Side-chain replacements in a minibinder against CarD

The starting design is a 67-residue, three-helix minibinder modelled against CarD, an RNA polymerase-binding transcription factor from Bacillota. Every structure and change in binding described here is predicted, not measured.

Target sequence: MFKIGDKIVYPMHGAGIIDSVETKEFLGEEKEYFILKMPIGNMDISIPKANINKMNIRDVISKKEGEEILAILEQDPKDLNSNWNLRYRENQEILKTGDIFKIANMVRDLVALDDDKGLSTTEKKLLNRARRIMASELVMSGSLERDEAEKMIDESIGL

Starting design: NKSNMNDAEKEAYAKEIAAQIRAAKKAGDTARIDQIIDELDDLGEDPGLANEVVMLLWEIRLALQEQ

The predicted pose of the binder on its target:
């Protein structure tokens, strides 16, 4: 069961910490919500407390796993499928899984492609979302400082 | 603009989205359901709407599963 103080990952939005429980009225019903505080983007997410176990919510990775993610980013990039439509759909599915290791591999490879040939606006949007999700989890794991995470979002990865 | 919706507008939007999901579910159109969820997830990237989008997504999912 999740509780206040837990560091969790919400798919497509990233990692944060459960800060509090608040009672809110929404669509005519009063319910208890966990308030998830996100380190990136300065936003709060309200998650229905009773239903949190029905979500694809997981614990944040360990600091050691976060260090493994940073090491993935330094590996040589893989050649990507030249069919950008198929590549985009595959990468969208990776984001939906919330698998941070697959996300890190995707970010490494897309950054390299962007540096070499450039990405479409649509792929740049997907890459930037993946960067934010990854950076938020690295901060929450304790393997990356907030300043470093903000730099990762605004600049090239690997510095 | 969805970022400026009041509570009544959010409720009307939620009902509209729920109807679209029910129609897609009845038709067996899982790709349409996934598209709607993706659009809501994208809308939730706006800090002004992220909270409301997450709450809305859960109300819709619960309604679909409990029927």
């Amino acid at each position: 069961m999740f509780k206040i103080g837990d560091k969790i990952v919400y798919p497509m939005h990233g990692a944060g910490i459960i800060d509090s429980v608040e009672t809110k009225e929404f669509l005519g019903e009063e319910k208890e919500y966990f308030i998830l505080k996100m380190p990136i983007g300065n936003m709060d997410i309200s998650i229905p407390k009773a239903n949190i176990n029905k979500m694809n919510i997981r614990d944040v990775i360990s600091k050691k796993e976060g260090e493994e993610i940073l090491a993935i980013l330094e590996q040589d990039p893989k050649d990507l499928n030249s069919n950008w439509n198929l590549r985009y759909r595959e990468n969208q599915e990776i984001l939906k899984t919330g698998d941070i290791f697959k996300i890190a591999n995707m970010v490494r490879d897309l950054v390299a492609l962007d540096d070499d040939k450039g990405l479409s606006t649509t792929e740049k949007k997907l890459l930037n979302r993946a960067r934010r999700i990854m950076a938020s989890e690295l901060v929450m794991s304790g393997s990356l400082e907030r300043d470093e995470a903000e730099k990762m979002i605004d600049e090239s990865i690997g510095l | 603009n969805k970022s400026n919706m009041n509570d009544a507008e959010k409720e009307a939007y939620a009902k509209e989205i729920a109807a679209q999901i029910r129609a897609a579910k009845k038709a067996g159109d899982t790709a349409r359901i996934d598209q709607i969820i993706d659009e809501l997830d994208d809308l939730g990237e706006d800090p002004g709407l992220a909270n409301e989008v997450v709450m809305l997504l859960w109300e819709i999912r619960l309604a679909l599963q409990e029927q």

Helix 3 supplies most of the interface. Its V54 lies against target Y10, H13 and I45, while its W58 hydrogen-bonds to target Y10. Binder M55, L56 and E59 gather around target F26, and binder N51 hydrogen-bonds to target S46. From helix 2, D38 reaches target K96, and D41 and E45 reach target R129. Each variant is made from, and compared with, the best design so far, called the parent sequence. Replacements are always in the binder.

Variant 1. A50->I enlarges a helix 3 alanine that rests on target M43. Relative to the parent sequence, it makes the predicted interaction weaker. The variant has no reliable placement on the target, so its new contacts are unknown; a branched side chain may be too bulky here.

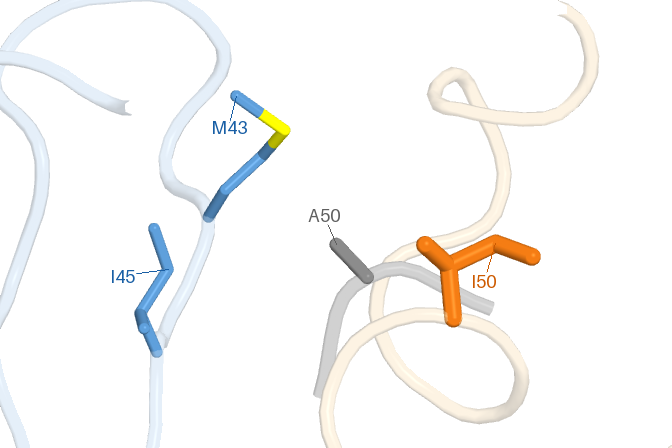
A50->I beside target M43 and I45, with the old side chain in gray, the new one in orange and target residues in blue. Dashes in these pictures mark polar contacts in a single prediction; the text goes by what most predictions agree on, which may be fewer bonds.

Variant 2. D38->Y and E45->W replace acids paired with target K96 and R129, respectively, and M55->I alters a residue lying against target F26, Y33 and S46. Given these replacements, the variant is expected to fall short of the parent sequence in binding. Its pose is uncertain. Lost salt bridges or a poorer fit at position 55 could be responsible.

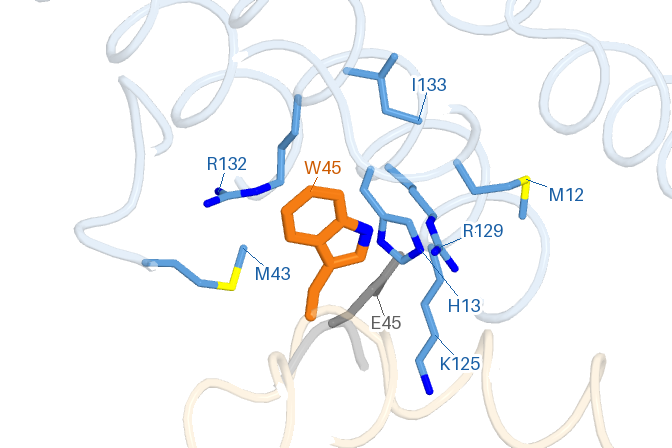
E45->W with nearby target residues, including K125, R129 and R132.

Variant 3. N51->Y replaces the hydrogen-bonding partner of target S46, while E52->Y and L56->A change residues that respectively graze and press against target F26. What they produce is weaker predicted binding. No dependable pose emerges, and the cost cannot be assigned, though losing the asparagine's hydrogen bonds or the leucine's surface could account for it.

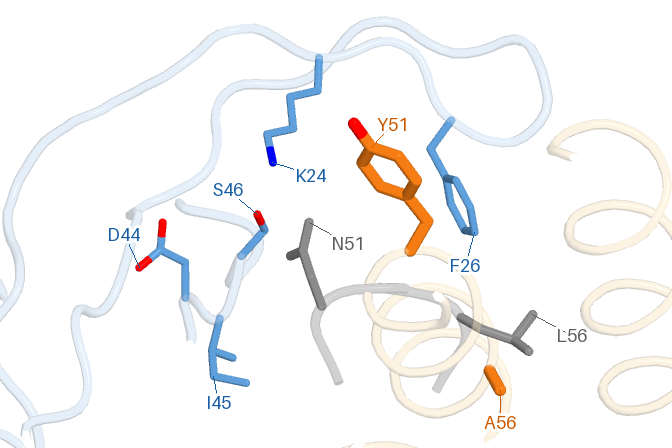
N51->Y and L56->A, laid onto the parent's pose, near target F26, D44 and S46.

Variant 4. D34->G changes a residue with no lasting target contact, L56->S shrinks the leucine on target F26, and E59->D shortens a glutamate that lies along target F26 and L27 and pairs with target K31. In terms of predicted binding, this is a step backward. The contacts cannot be read reliably, but shorter side chains would plausibly cover less of that hydrophobic patch, and glycine may loosen helix 2.

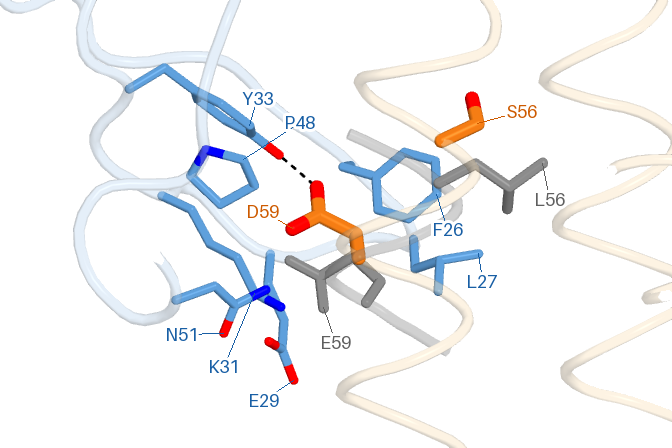
E59->D and L56->S near target F26, L27, E29 and K31.

Variant 5. D42->E lengthens an acid that brushes target R129, E59->I removes the charge paired with target K31, and L62->M changes a leucine resting on target N51. As far as binding goes, the combination is predicted to be detrimental. How it sits is unresolved. The missing charge at position 59 is one possible cause.

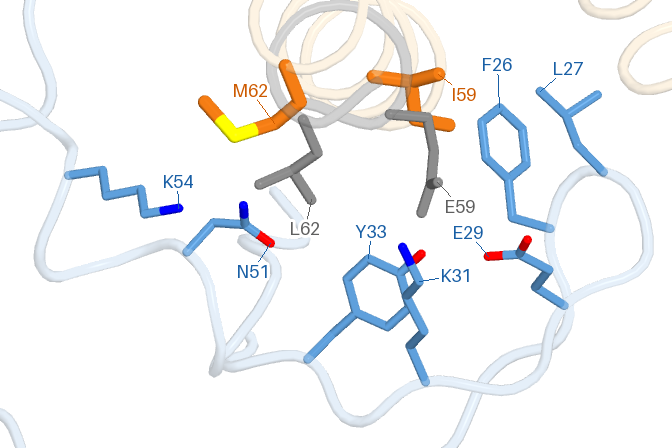
E59->I and L62->M near target F26, L27, K31 and N51.

Variant 6. M55->W puts a large ring system where methionine fits among target F26, Y33 and S46. The result is a loss of predicted affinity. With no trustworthy pose, we can only infer that rigid tryptophan fails to fit a space that accepts a flexible chain.

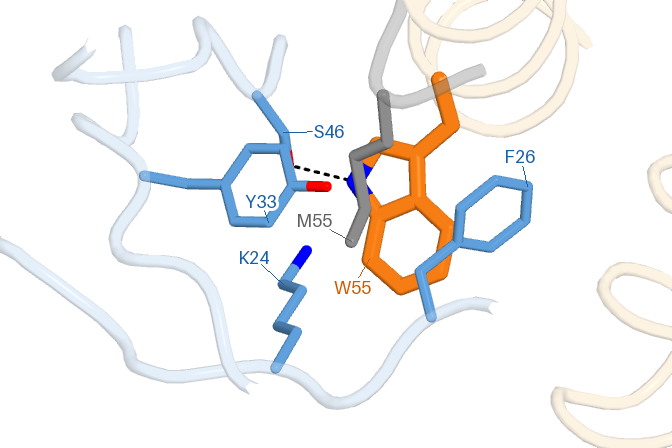
M55->W with target K24, F26, Y33 and S46.

Variant 7. M55->V gives the same site, against target F26, Y33 and S46, a smaller side chain. Relative to the parent sequence, it weakens the modelled interaction. The placement is again uncertain. Since both a larger and a smaller hydrophobic residue lose, methionine's unbranched reach probably matters.

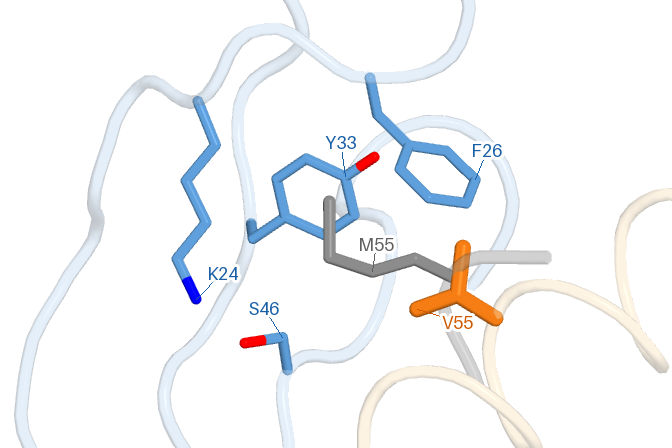
M55->V with target K24, F26, Y33 and S46.

Variant 8. L56->Y exchanges the leucine on target F26 for an aromatic residue. Given this replacement, the variant is expected to bind less well than the parent sequence. No clear arrangement is found for the complex; tyrosine may be too long, or too polar at its tip.

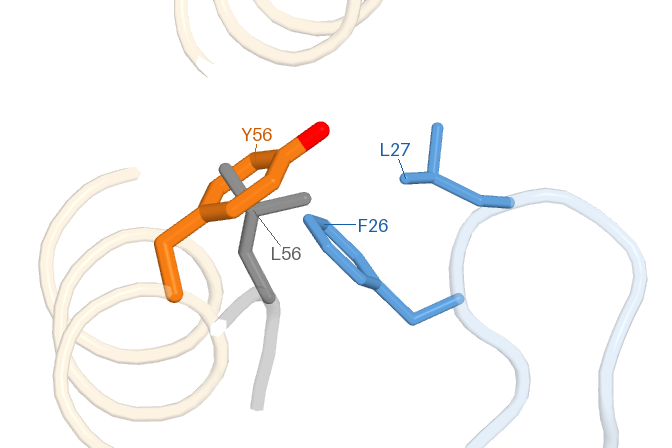
L56->Y with target F26 and L27.

Variant 9. N51->V replaces the amide that hydrogen-bonds to the backbone and side chain of target S46. What it produces is weaker computed binding. The pose is unsettled, but valine's side chain cannot form hydrogen bonds, which suggests that the asparagine helps position helix 3 on the target strand.

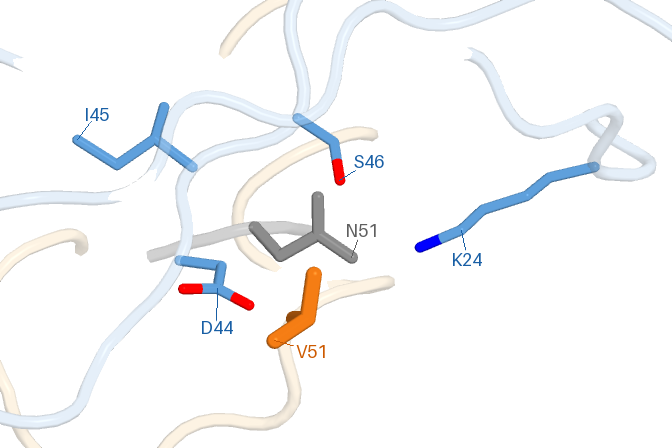
N51->V with target K24, D44, I45 and S46.

Variant 10. A14->G and D42->P change residues that skim target L27 and R129, respectively, and L62->M changes the leucine on target N51. In terms of modelled binding, this is a step back from the parent sequence. There are no dependable contacts to interpret. Glycine and proline both tend to destabilize helices, so the binder's own fold may suffer.

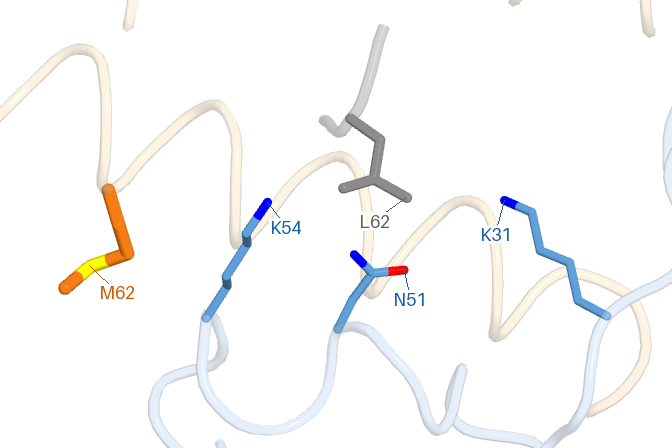
L62->M, laid onto the parent's pose, with target K31, N51 and K54.

Variant 11. E52->F replaces a helix 3 glutamate that only grazes target F26. As far as predicted binding goes, it is highly beneficial, and this variant becomes the parent sequence. F52 packs against target F26, although binder E45 loses its salt bridge to target R129. The large gain probably comes from giving an aromatic target residue a nonpolar partner in place of a charge. Variant 3 also had a ring here, but its other replacements may have masked any benefit.

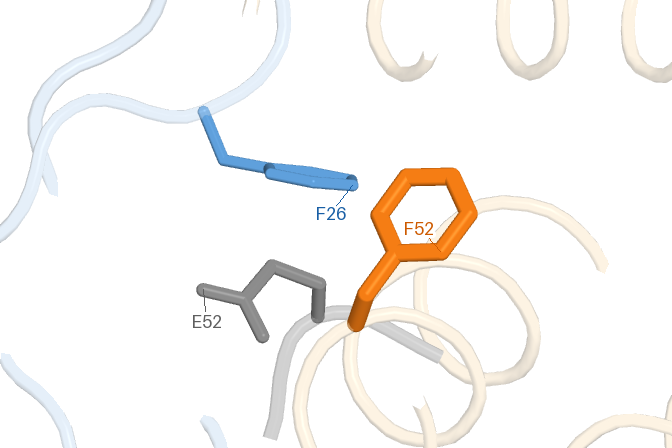
E52->F with target F26.

Variant 12. E45->G removes a helix 2 side chain that now lies against target K125 and R129. The result is a gain in predicted affinity, and G45 joins F52 in the parent sequence. Glycine scarcely reaches target R129, so contacts do not explain the gain. It may ease the turn leading into helix 3.

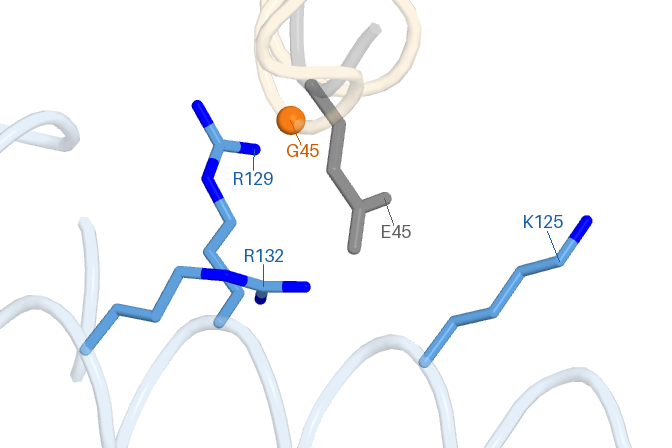
E45->G with target K125, R129 and R132.

Variant 13. N6->S changes a loop residue without steady target contact, G45->E restores the acid near target R129, and L62->E replaces a leucine now lightly touching target K31 and N51. Relative to the parent sequence, they make the predicted interaction weaker. E45 rests on target R129 and pairs with target R132, while E62 pairs with target K31 but approaches target E29. That repulsion, or losing the favorable glycine, may outweigh the new salt bridges.

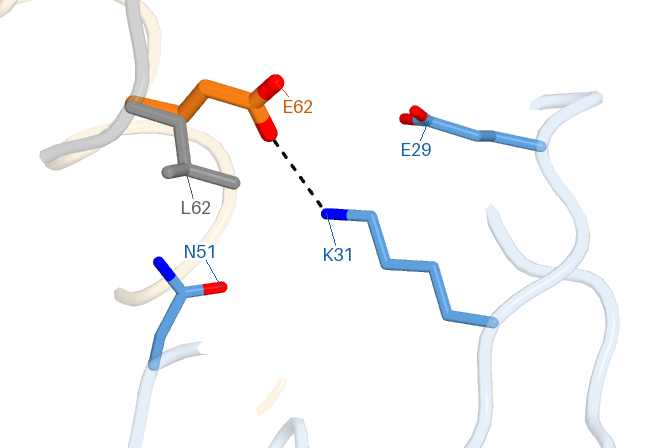
L62->E with target E29, K31 and N51.

Variant 14. A18->M enlarges a helix 1 residue with no steady target contact, D42->E lengthens an acid now hydrogen-bonded to target Q92, and Q65->E changes a residue that grazes target K54. Given these replacements, the variant is expected to surpass the parent sequence in binding, and all three are carried forward. Their contacts are faint: M18 with target L27, E42 with target Y88 and R129, and E65 with target K54. Elsewhere, binder A50 and W58 gain packing against target M43 and I47, respectively. Helix 3 may be better seated, but no single replacement can take the credit.

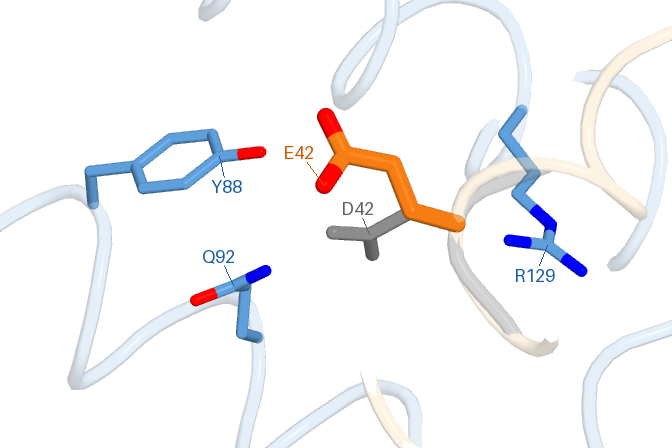
D42->E with target Y88, Q92 and R129.

Variant 15. D38->I and E59->L replace the acids paired with target K96 and K31, and L56->I reshapes a residue on target F26. What they produce is much weaker predicted binding. I56 and L59 keep the hydrophobic contacts, but both salt bridges disappear, I38 has no steady partner, and binder A50 loses its packing on target M43. The lost charge pairs are the likeliest cause.

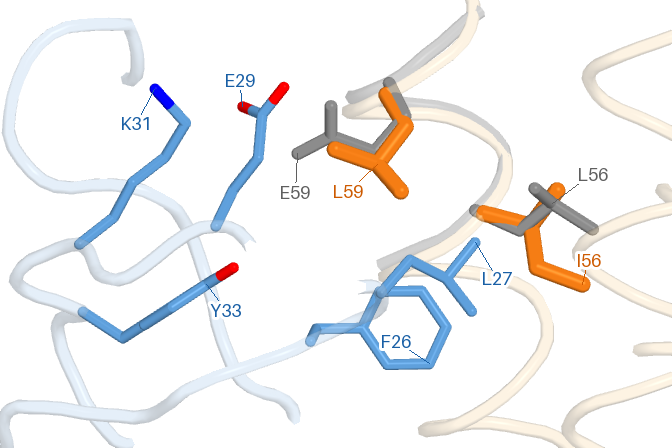
E59->L and L56->I near target F26, L27, E29 and K31.

Variant 16. E59->Y alone replaces the glutamate that lies on target F26 and L27, pairs with target K31 and sits near target E29. In terms of predicted binding, it is a step backward. Y59 keeps the packing and hydrogen-bonds to target E29 and the backbone of target F26. However, the salt bridge is gone, binder W58 loses its hydrogen bond to target Y10 and its packing on target I47, and binder A50 eases off target M43. The ring may improve its local fit by shifting the helix.

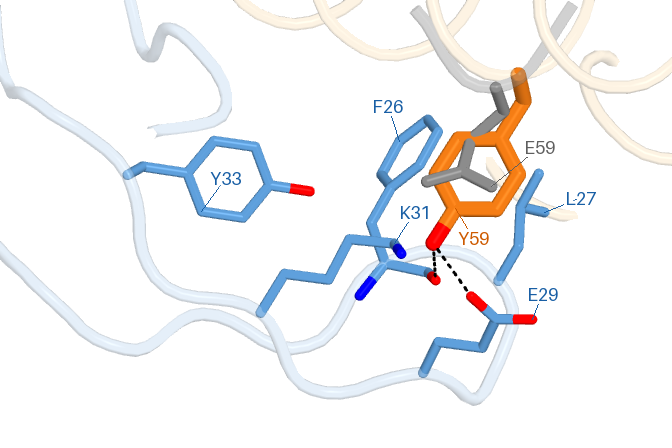
E59->Y near target F26, L27, E29 and K31.

Variant 17. K15->M removes the charge from a helix 1 residue that brushes target L27. As far as binding goes, it is predicted to be about neutral, and the parent sequence stays unchanged. M15 touches target L27 just as lightly, so the position is probably too peripheral for this exchange to matter.

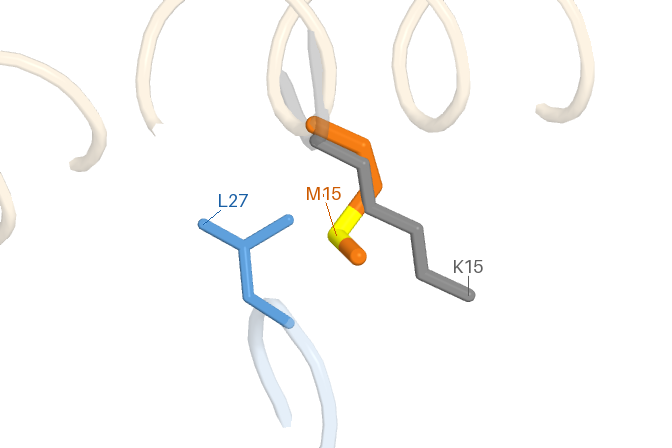
K15->M with target L27.

The best design overall is variant 14, carrying A18->M, D42->E, E45->G, E52->F and Q65->E. It is predicted to bind far better than the starting design, and its interface is modelled with confidence.

Final design: NKSNMNDAEKEAYAKEIMAQIRAAKKAGDTARIDQIIDELDELGGDPGLANFVVMLLWEIRLALEEQ

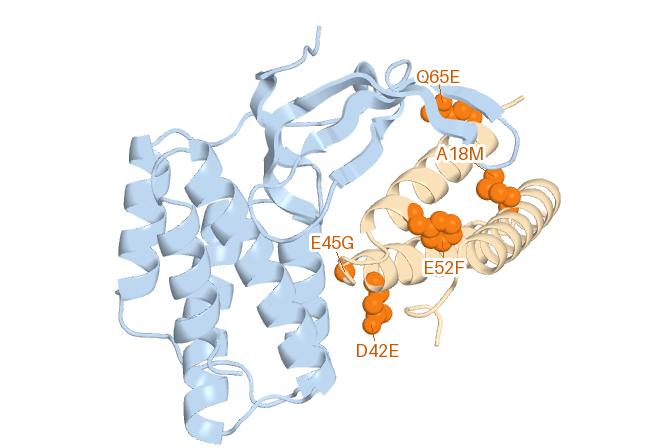
The final complex, with the target in pale blue, the binder in pale orange and side chains that differ from the start as orange spheres.

Against CarD, the predictions favor a helix that surrounds target F26 with well-fitted nonpolar side chains: phenylalanine at binder position 52, flexible methionine at 55 and leucine at 56. They also favor a small residue at 50 against target M43, and asparagine at 51 to hydrogen-bond with target S46. Binder V54 and W58 contact the area around target Y10, though neither is varied here.

Around this core, the predictions favor glycine at 45 and glutamate at 59, facing target K31. An acid at 38 facing target K96 also appears useful, but that evidence comes only from combined replacements. They disfavor isoleucine at 50, valine at 51, tryptophan or valine at 55, and tyrosine at 56 or 59, and they caution against gaining a local contact at the expense of those along the rest of helix 3.